The target is a nitroreductase family deazaflavin-dependent oxidoreductase from Actinomycetes.

Target sequence: MAYLKPPWFVRKVFNRVAMAANIGETLTITKRVSGEPQQIPVATVDVDGVKYLVSTRGESQWVKNIRANPQVTLTVKGVSTVYAATEVPVADRAPIIAAYKPKAGKVVDGYFAQLPDDADHPTFALRPA

Starting minibinder sequence: MSKYTREELIKMAEEEIEDAEYMLKYKRDEMDPNDIDYLEMAADLLKFYLDEFKKGKISNEYSLALAYWLFPEKAV

Backbone model:
Amino acid sequence: MAYLKPPWFVRKVFNRVAMAANIGETLTITKRVSGEPQQIPVATVDVDGVKYLVSTRGESQWVKNIRANPQVTLTVKGVSTVYAATEVPVADRAPIIAAYKPKAGKVVDGYFAQLPDDADHPTFALRPA
Amino acid sequence: MSKYTREELIKMAEEEIEDAEYMLKYKRDEMDPNDIDYLEMAADLLKFYLDEFKKGKISNEYSLALAYWLFPEKAV
């Protein structure tokens, strides 16, 4: 499957990930089909000393990629740390999601309104590998 | 970092969001699904930074983030 990628898309995907790492958090994961790395901007939340990822949009490709290859890297201000991702059972997600929403801002409120069930929000605990 | 006014940064961020939303609405079949994930998450993050900037919760760090997010040719 070859996709045409306009020049602006290349700039958005590749160059902006490096810039975001100076002030935010960039996750590096392994694409499950190609084996190639993917960098995506994320907002983690810390609950009781553990970092978590929360999916706002359900069973996204990055969720499936982490499930297939749970070793991920988080880069913050140019410093990279390798983590082992463990999926949080649905019954344990509520306090993590509650902590995540204010960190992610109003932009995510609509996704949680559309998908109110915690089962639709895959959640991963990140522990240093 | 006074190259762009507040109003210019807001307009540029809004145009970038509109372009991303256009791609996500009308061009999804032309994109790798992994790139769709990236564009969705990047647009949400840009919306977050823009909202914080408009509310006056802006630090120099956030102004710099908006500038680099909008102008990637300024390599680090």

Every structure and outcome described here is computed, and none rests on a binding measurement.

The first mutant combines D32I and P33Y, and predicted affinity falls sharply. In the starting design, both binder residues rest against target Y3, and P33, in helix 2, also touches target Q61. The mutant cannot be placed reliably, so its contacts are unknown. Aspartate followed by proline often suits the start of a helix, and two bulky replacements may disturb that arrangement.

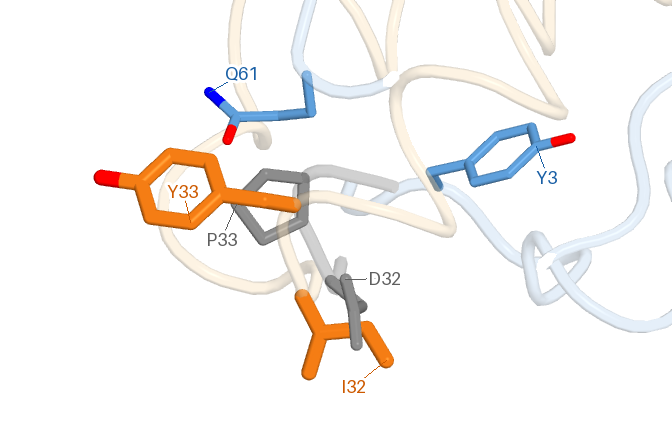
D32I and P33Y near target Y3 and Q61, with old side chains in gray, new ones in orange and target residues in blue. Dashes in these pictures mark polar contacts in a single prediction; the description keeps to bonds found in a majority of the models.

D29G with K74A leaves predicted affinity about the same. Neither position, in helix 1 and the C-terminal tail respectively, engages the target steadily before or after, which may explain the tolerance. Binder Y68 loses its contact with target M19 at no evident cost. The starting design is kept.

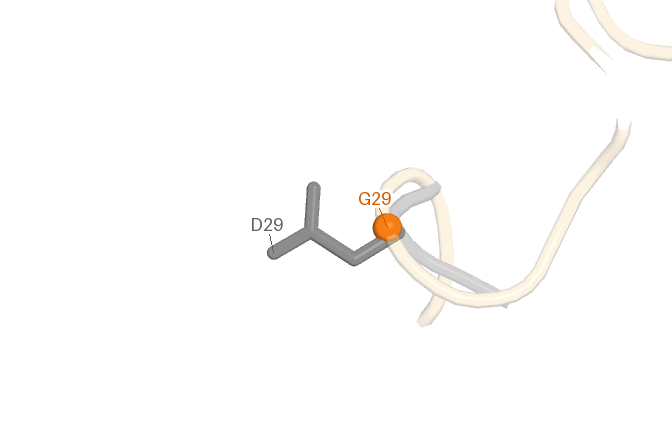
D29G, with no target residue close enough to be drawn.

Y38L with D44K is predicted to be very harmful. Both sit in helix 2: binder Y38 covers target V13, V17, I40 and P41, while binder D44 forms a salt bridge with target R57, hydrogen-bonds to Y111 and touches V107. No dependable model of the complex emerges. Leucine offers less surface than tyrosine, and lysine would put a positive charge beside R57, so either could be responsible.

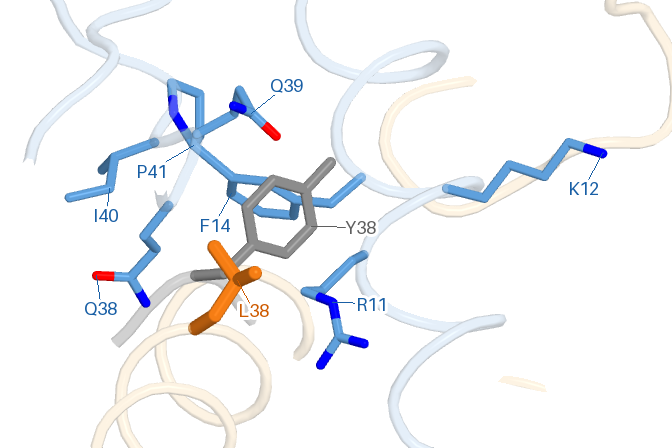
Y38L among target residues including F14, Q39, I40 and P41.

With E30L and Y62K, the modelled interaction gets much stronger. Binder E30 only grazes target Y3 and L4, whereas leucine settles against L4. In helix 3, Y62 has no steady partner, but lysine lies against target I23, presumably through its aliphatic stem. The binder moves, bringing its L66 onto I23 and its W69 onto target G24 and E25, while giving up contacts with target F9 and a salt bridge to R16. Better seating of helix 3 may explain the gain, though the mutations are not separated. This mutant becomes the best design so far, and both mutations carry forward.

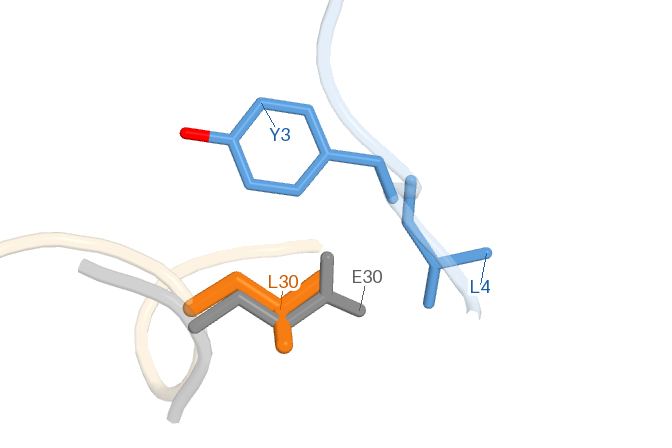
E30L beside target Y3 and L4.

Adding K47E and K62R lowers predicted affinity. Binder position 47 touches target V107 as either lysine or glutamate, but R62 lacks the lysine's contact with target I23. As the binder shifts, its L66 also leaves I23 and its L45 leaves target V42. Arginine's broad head may fit this hydrophobic spot less well, although the charge reversal at 47 could contribute. Neither mutation is kept.

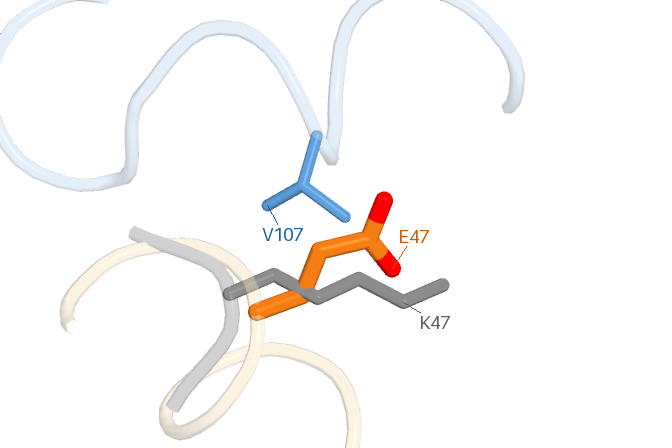
K47E next to target V107.

P33A with E73Q is predicted to destabilize the complex greatly. Alanine preserves the proline's contact with target Q61, and binder position 73, in the tail, has no steady partner in either form. The binder moves and its D37 gains a contact with target S60, but the contacts do not explain the loss.

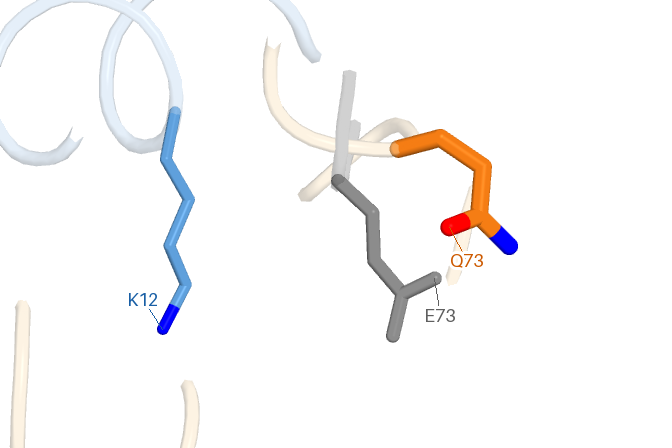
E73Q near target K12.

Predicted affinity is far lower with E40Y and W69F. Binder Y40 still lies against target R57 but cannot make the glutamate's salt bridge. Binder W69 spans target I23, G24, E25 and P41 and hydrogen-bonds to T26; phenylalanine, smaller and without the indole NH, holds none of these. In the shifted complex, binder D44 also loses its salt bridge to R57, and a new one from binder D37 apparently does not compensate.

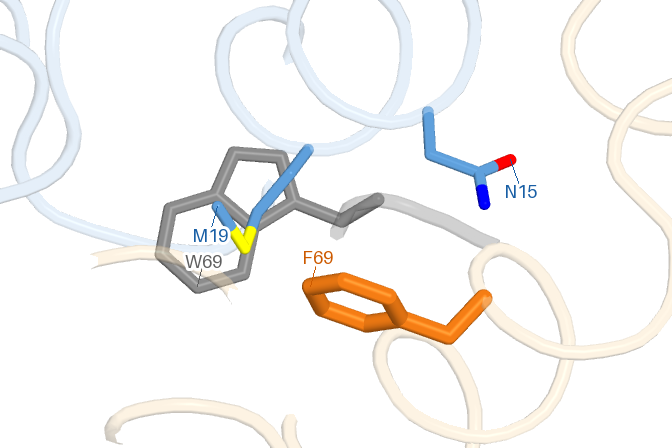
W69F with target N15 and M19, the old binder laid onto the new pose.

N34S with L45V makes the modelled interaction much weaker. Binder S34 keeps the asparagine's hydrogen bonds to target Q38 and N65 and its contact with K31, but no longer packs against Q38. Binder L45 covers target P41 and V42, whereas valine merely brushes V107. The binder shifts, and its F48 leaves target G105. Both side chains are shorter, and valine is less suited to a helix, so helix 2 may sit less snugly.

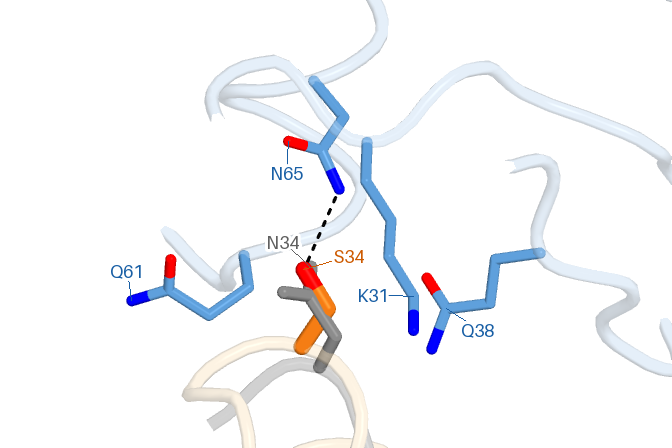
N34S amid target K31, Q38, Q61 and N65.

The mutant carrying L39T and P72M has a much lower predicted affinity. Binder position 39 has no steady partner either way, while P72, just after helix 3, makes contacts with target K12 and M19 that methionine lacks. The binder moves, its L30 leaving target L4 and its W69 leaving G24. Proline's rigidity may help position the tail, and threonine may weaken helix 2.

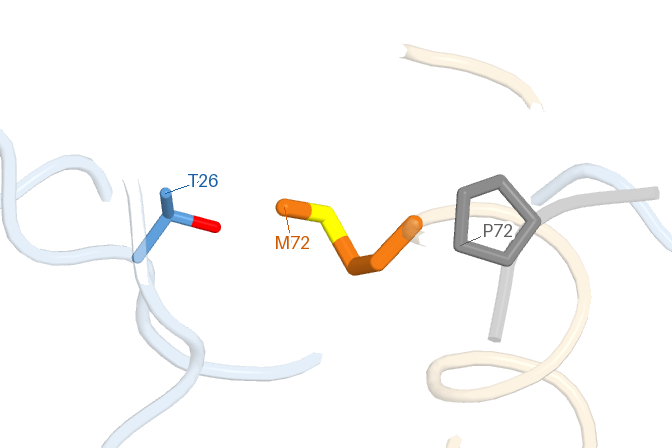
P72M with target T26, the old binder laid onto the new pose.

Predicted affinity drops steeply with N34D and A65F. Binder D34 still touches target K31 and Q38 and hydrogen-bonds to N65, but the backbone hydrogen bond to Q38 disappears. Binder A65 fits against target I23, which the much larger phenylalanine hardly reaches. Binder W69 also loses target G24, E25 and T26, suggesting that the added bulk may displace helix 3.

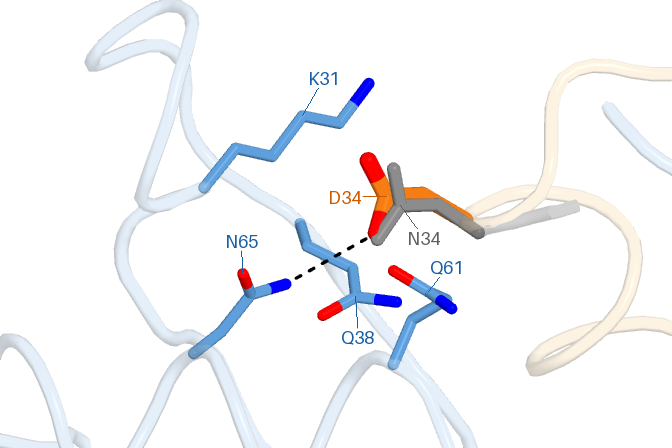
N34D surrounded by target K31, Q38, Q61 and N65.

D37E with W69Y is predicted to be strongly destabilizing. Binder E37 retains the hydrogen bonds to the backbone of target Q61 and W62, but packs against S60 in place of W62. Binder Y69 abandons the tryptophan's site for target R16. New contacts form with target K31, K106 and V107, yet binder M41 comes away from target I40 and W62. Like phenylalanine, tyrosine seems unable to stand in for the indole.

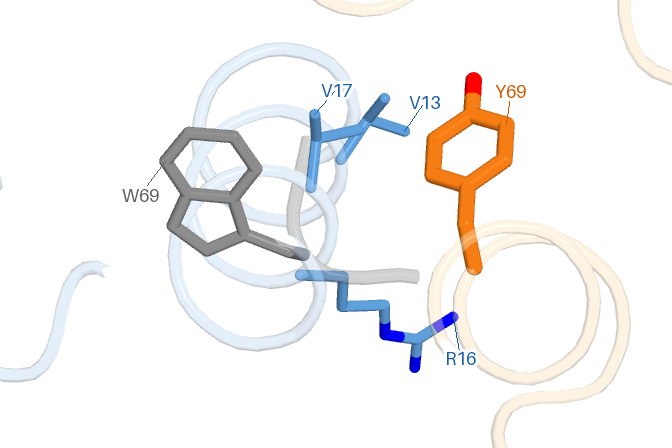
W69Y with target V13, R16 and V17, the old binder laid onto the new pose.

E16D with L30E raises predicted affinity. Binder position 16, in helix 1, has no steady partner before or after, and restoring E30 gives up the contact with target L4. Elsewhere, binder D37 gains a hydrogen bond to target Q38 and binder M41 reaches V42, while binder Y38 leaves target Q39 and A65 leaves I23. Both gained contacts also appear in weaker mutants, so the cause is unclear. L30 is evidently dispensable here, which hints that Y62K mattered more in the earlier gain. This mutant is now the best design so far, carrying E16D and Y62K.

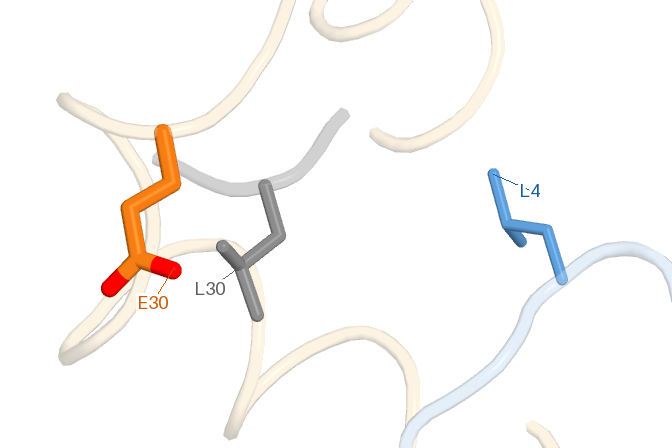
L30E beside target L4.

D19S with E61W is predicted to be very harmful. Neither binder position, in helices 1 and 3 respectively, holds a steady target contact in either form. Nevertheless the binder shifts, its L45 losing target V42 and its W69 losing G24 and E25. The effect appears indirect, and the contacts do not reveal which mutation causes it.

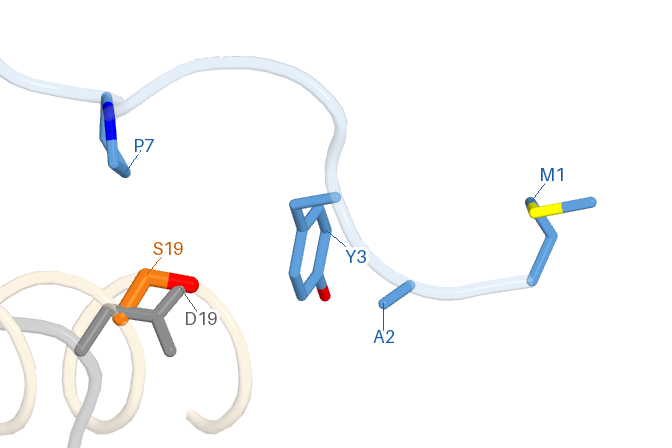
D19S near target M1, A2, Y3 and P7.

The modelled interaction weakens drastically with E40P and F71V. Binder E40 forms a salt bridge with target R57, whereas binder F71 has no steady partner. The mutant's placement is too uncertain to assign contacts. Proline removes the charge and a backbone NH within helix 2, a plausible double penalty, though F71V may contribute.

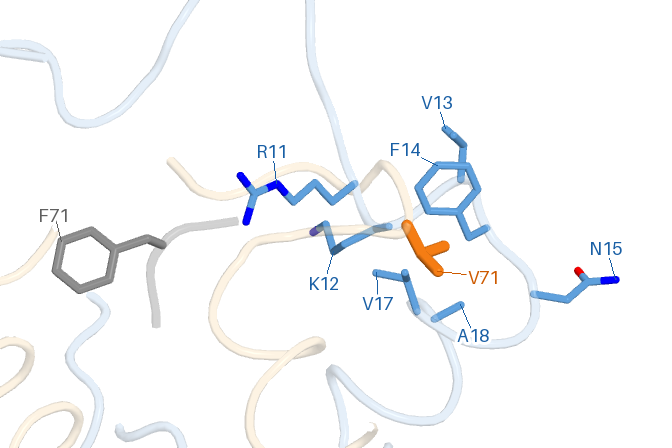
F71V near target residues including K12, F14 and N15, the variant laid onto the earlier design's pose.

L39M with V76I is predicted to be harmless but brings no clear gain. Unlike leucine, the flexible methionine reaches target P6, W8 and F9, and binder Y38 also picks up F9. The binder's terminal residue 76 stays unengaged. Extra hydrophobic contact with the target's N-terminal segment seems to add little, and the mutations are not kept.

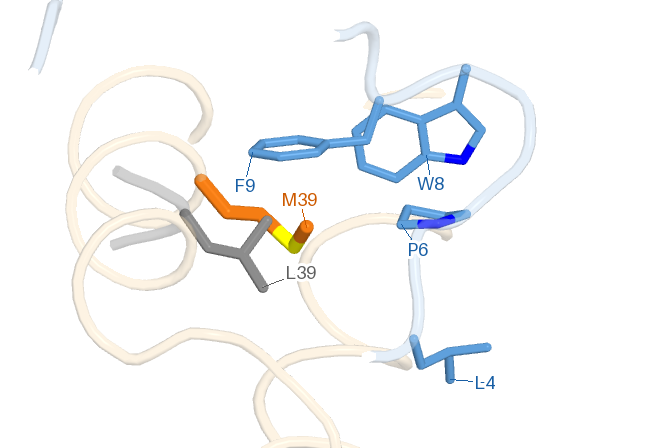
L39M facing target L4, P6, W8 and F9.

With F48Y and F71I, predicted affinity falls a long way. Binder F48 lies over target A104 and G105, while tyrosine keeps only G105. Binder position 71 has no steady partner either way. The binder shifts and its D16 forms a salt bridge with target K12, without rescuing the result. The added hydroxyl may suit this small nonpolar patch poorly, or F71 may support the binder's own structure.

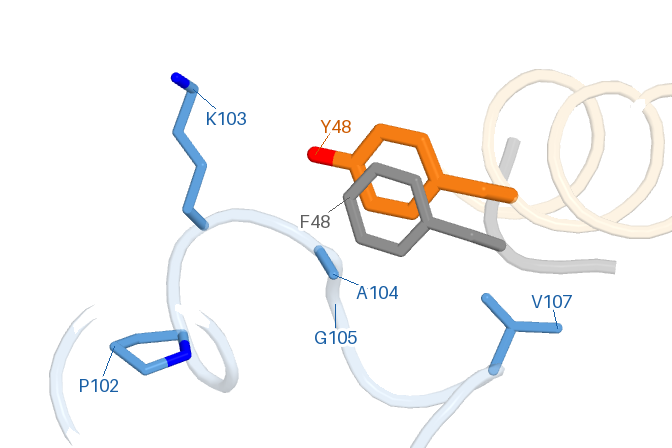
F48Y against target P102, K103, A104, G105 and V107.

D32S with E73D gives a far lower predicted affinity. Only faint contacts are lost directly, those of binder D32 with target K31 and binder E73 with target F9. The binder moves and makes new contacts with target F9, K12 and F14. D32 may help organize the start of helix 2, but the contacts offer no clear explanation.

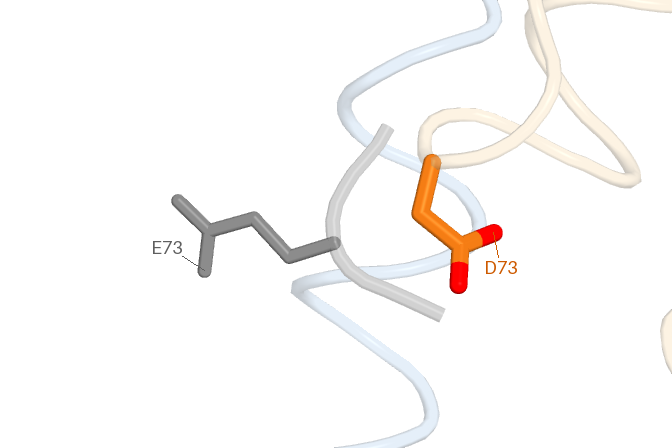
E73D, with the old binder laid onto the new pose and no target residue close enough to be drawn.

D37E with L66R is predicted to destabilize the complex severely. Glutamate again keeps the hydrogen bonds to the backbone of target Q61 and W62 while trading packing against W62 for S60, and here it also loses the hydrogen bond to Q38. Binder L66 rests on target I23, whereas arginine only skims A20. The binder docks differently, perhaps because a charge replaces a hydrophobic contact, or because glutamate is too long for its site.

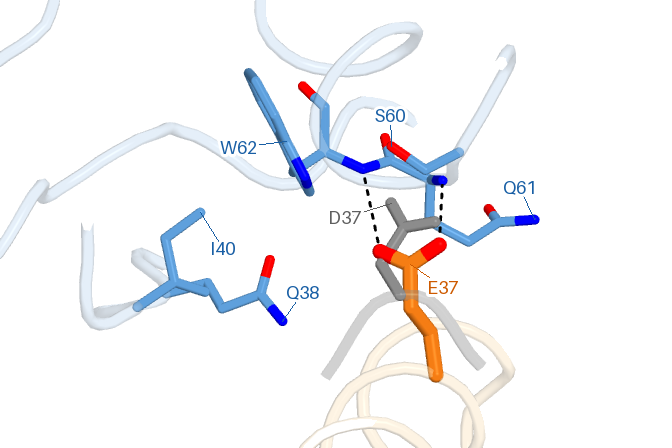
D37E among target Q38, I40, S60, Q61 and W62.

Y38T with K62Y lowers predicted affinity greatly. Threonine hydrogen-bonds to the backbone of target Q39 but gives up the tyrosine's packing against I40 and P41. Restored binder Y62 again has no steady partner. Binder Y68 reaches target I23, but binder L66 leaves it, and binder M41 and L45 both leave target V42. Hydrophobic packing thins along both helices, which probably outweighs the new hydrogen bond.

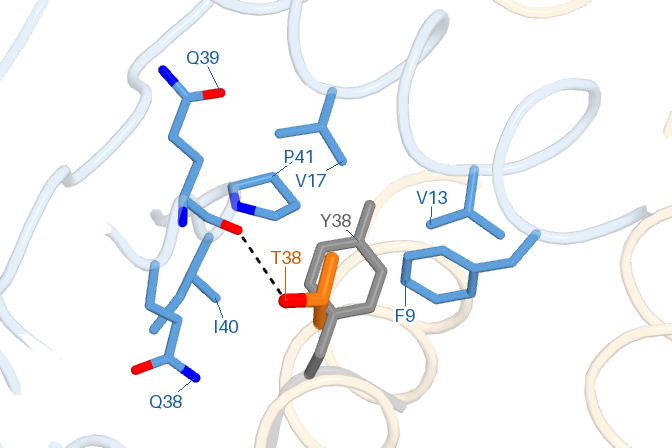
Y38T near target residues including Q39, I40 and P41.

The best design overall is the starting sequence with E16D and Y62K, and its predicted affinity is far higher than at the start, with a confidently modelled interface.

Final sequence: MSKYTREELIKMAEEDIEDAEYMLKYKRDEMDPNDIDYLEMAADLLKFYLDEFKKGKISNEKSLALAYWLFPEKAV

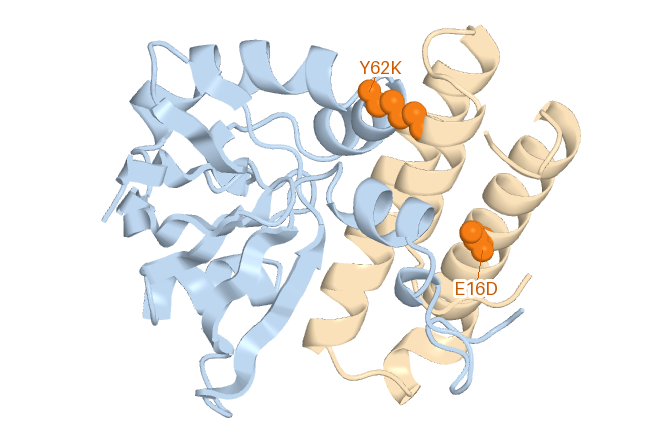
The final complex, with the target in pale blue, the binder in pale orange and side chains that differ from the start as orange spheres.

The predictions favor a binder whose helix 2 carries most of the interface, although the paired mutations leave individual contributions inferred. At one end, binder P33 touches target Q61, N34 hydrogen-bonds to target Q38 and N65, and the short carboxylate of D37 meets the backbone of target Q61 and W62. In the middle, large side chains at binder Y38, M41 and L45 cover target I40, P41 and V42, while acidic binder E40 and D44 pair with target R57, and D44 also hydrogen-bonds to target Y111. At the far end, binder K47 rests on target V107 and F48 on A104 and G105.

On helix 3, the predictions favor lysine at binder position 62 and leucine at 66 against target I23, a small residue at 65, and tryptophan at 69, which bridges target G24, E25 and P41 and hydrogen-bonds to T26. Binder Y68 and L70 add contacts with target F14 and P41, respectively.

The models argue against shrinking the hydrophobic anchors, removing the acids facing target R57, lengthening binder D37 or putting proline in the middle of helix 2. Extra packing against the target's N-terminal segment shows no clear predicted benefit, and even binder positions with little target contact warrant care, since changes there can accompany a shift of the whole binder.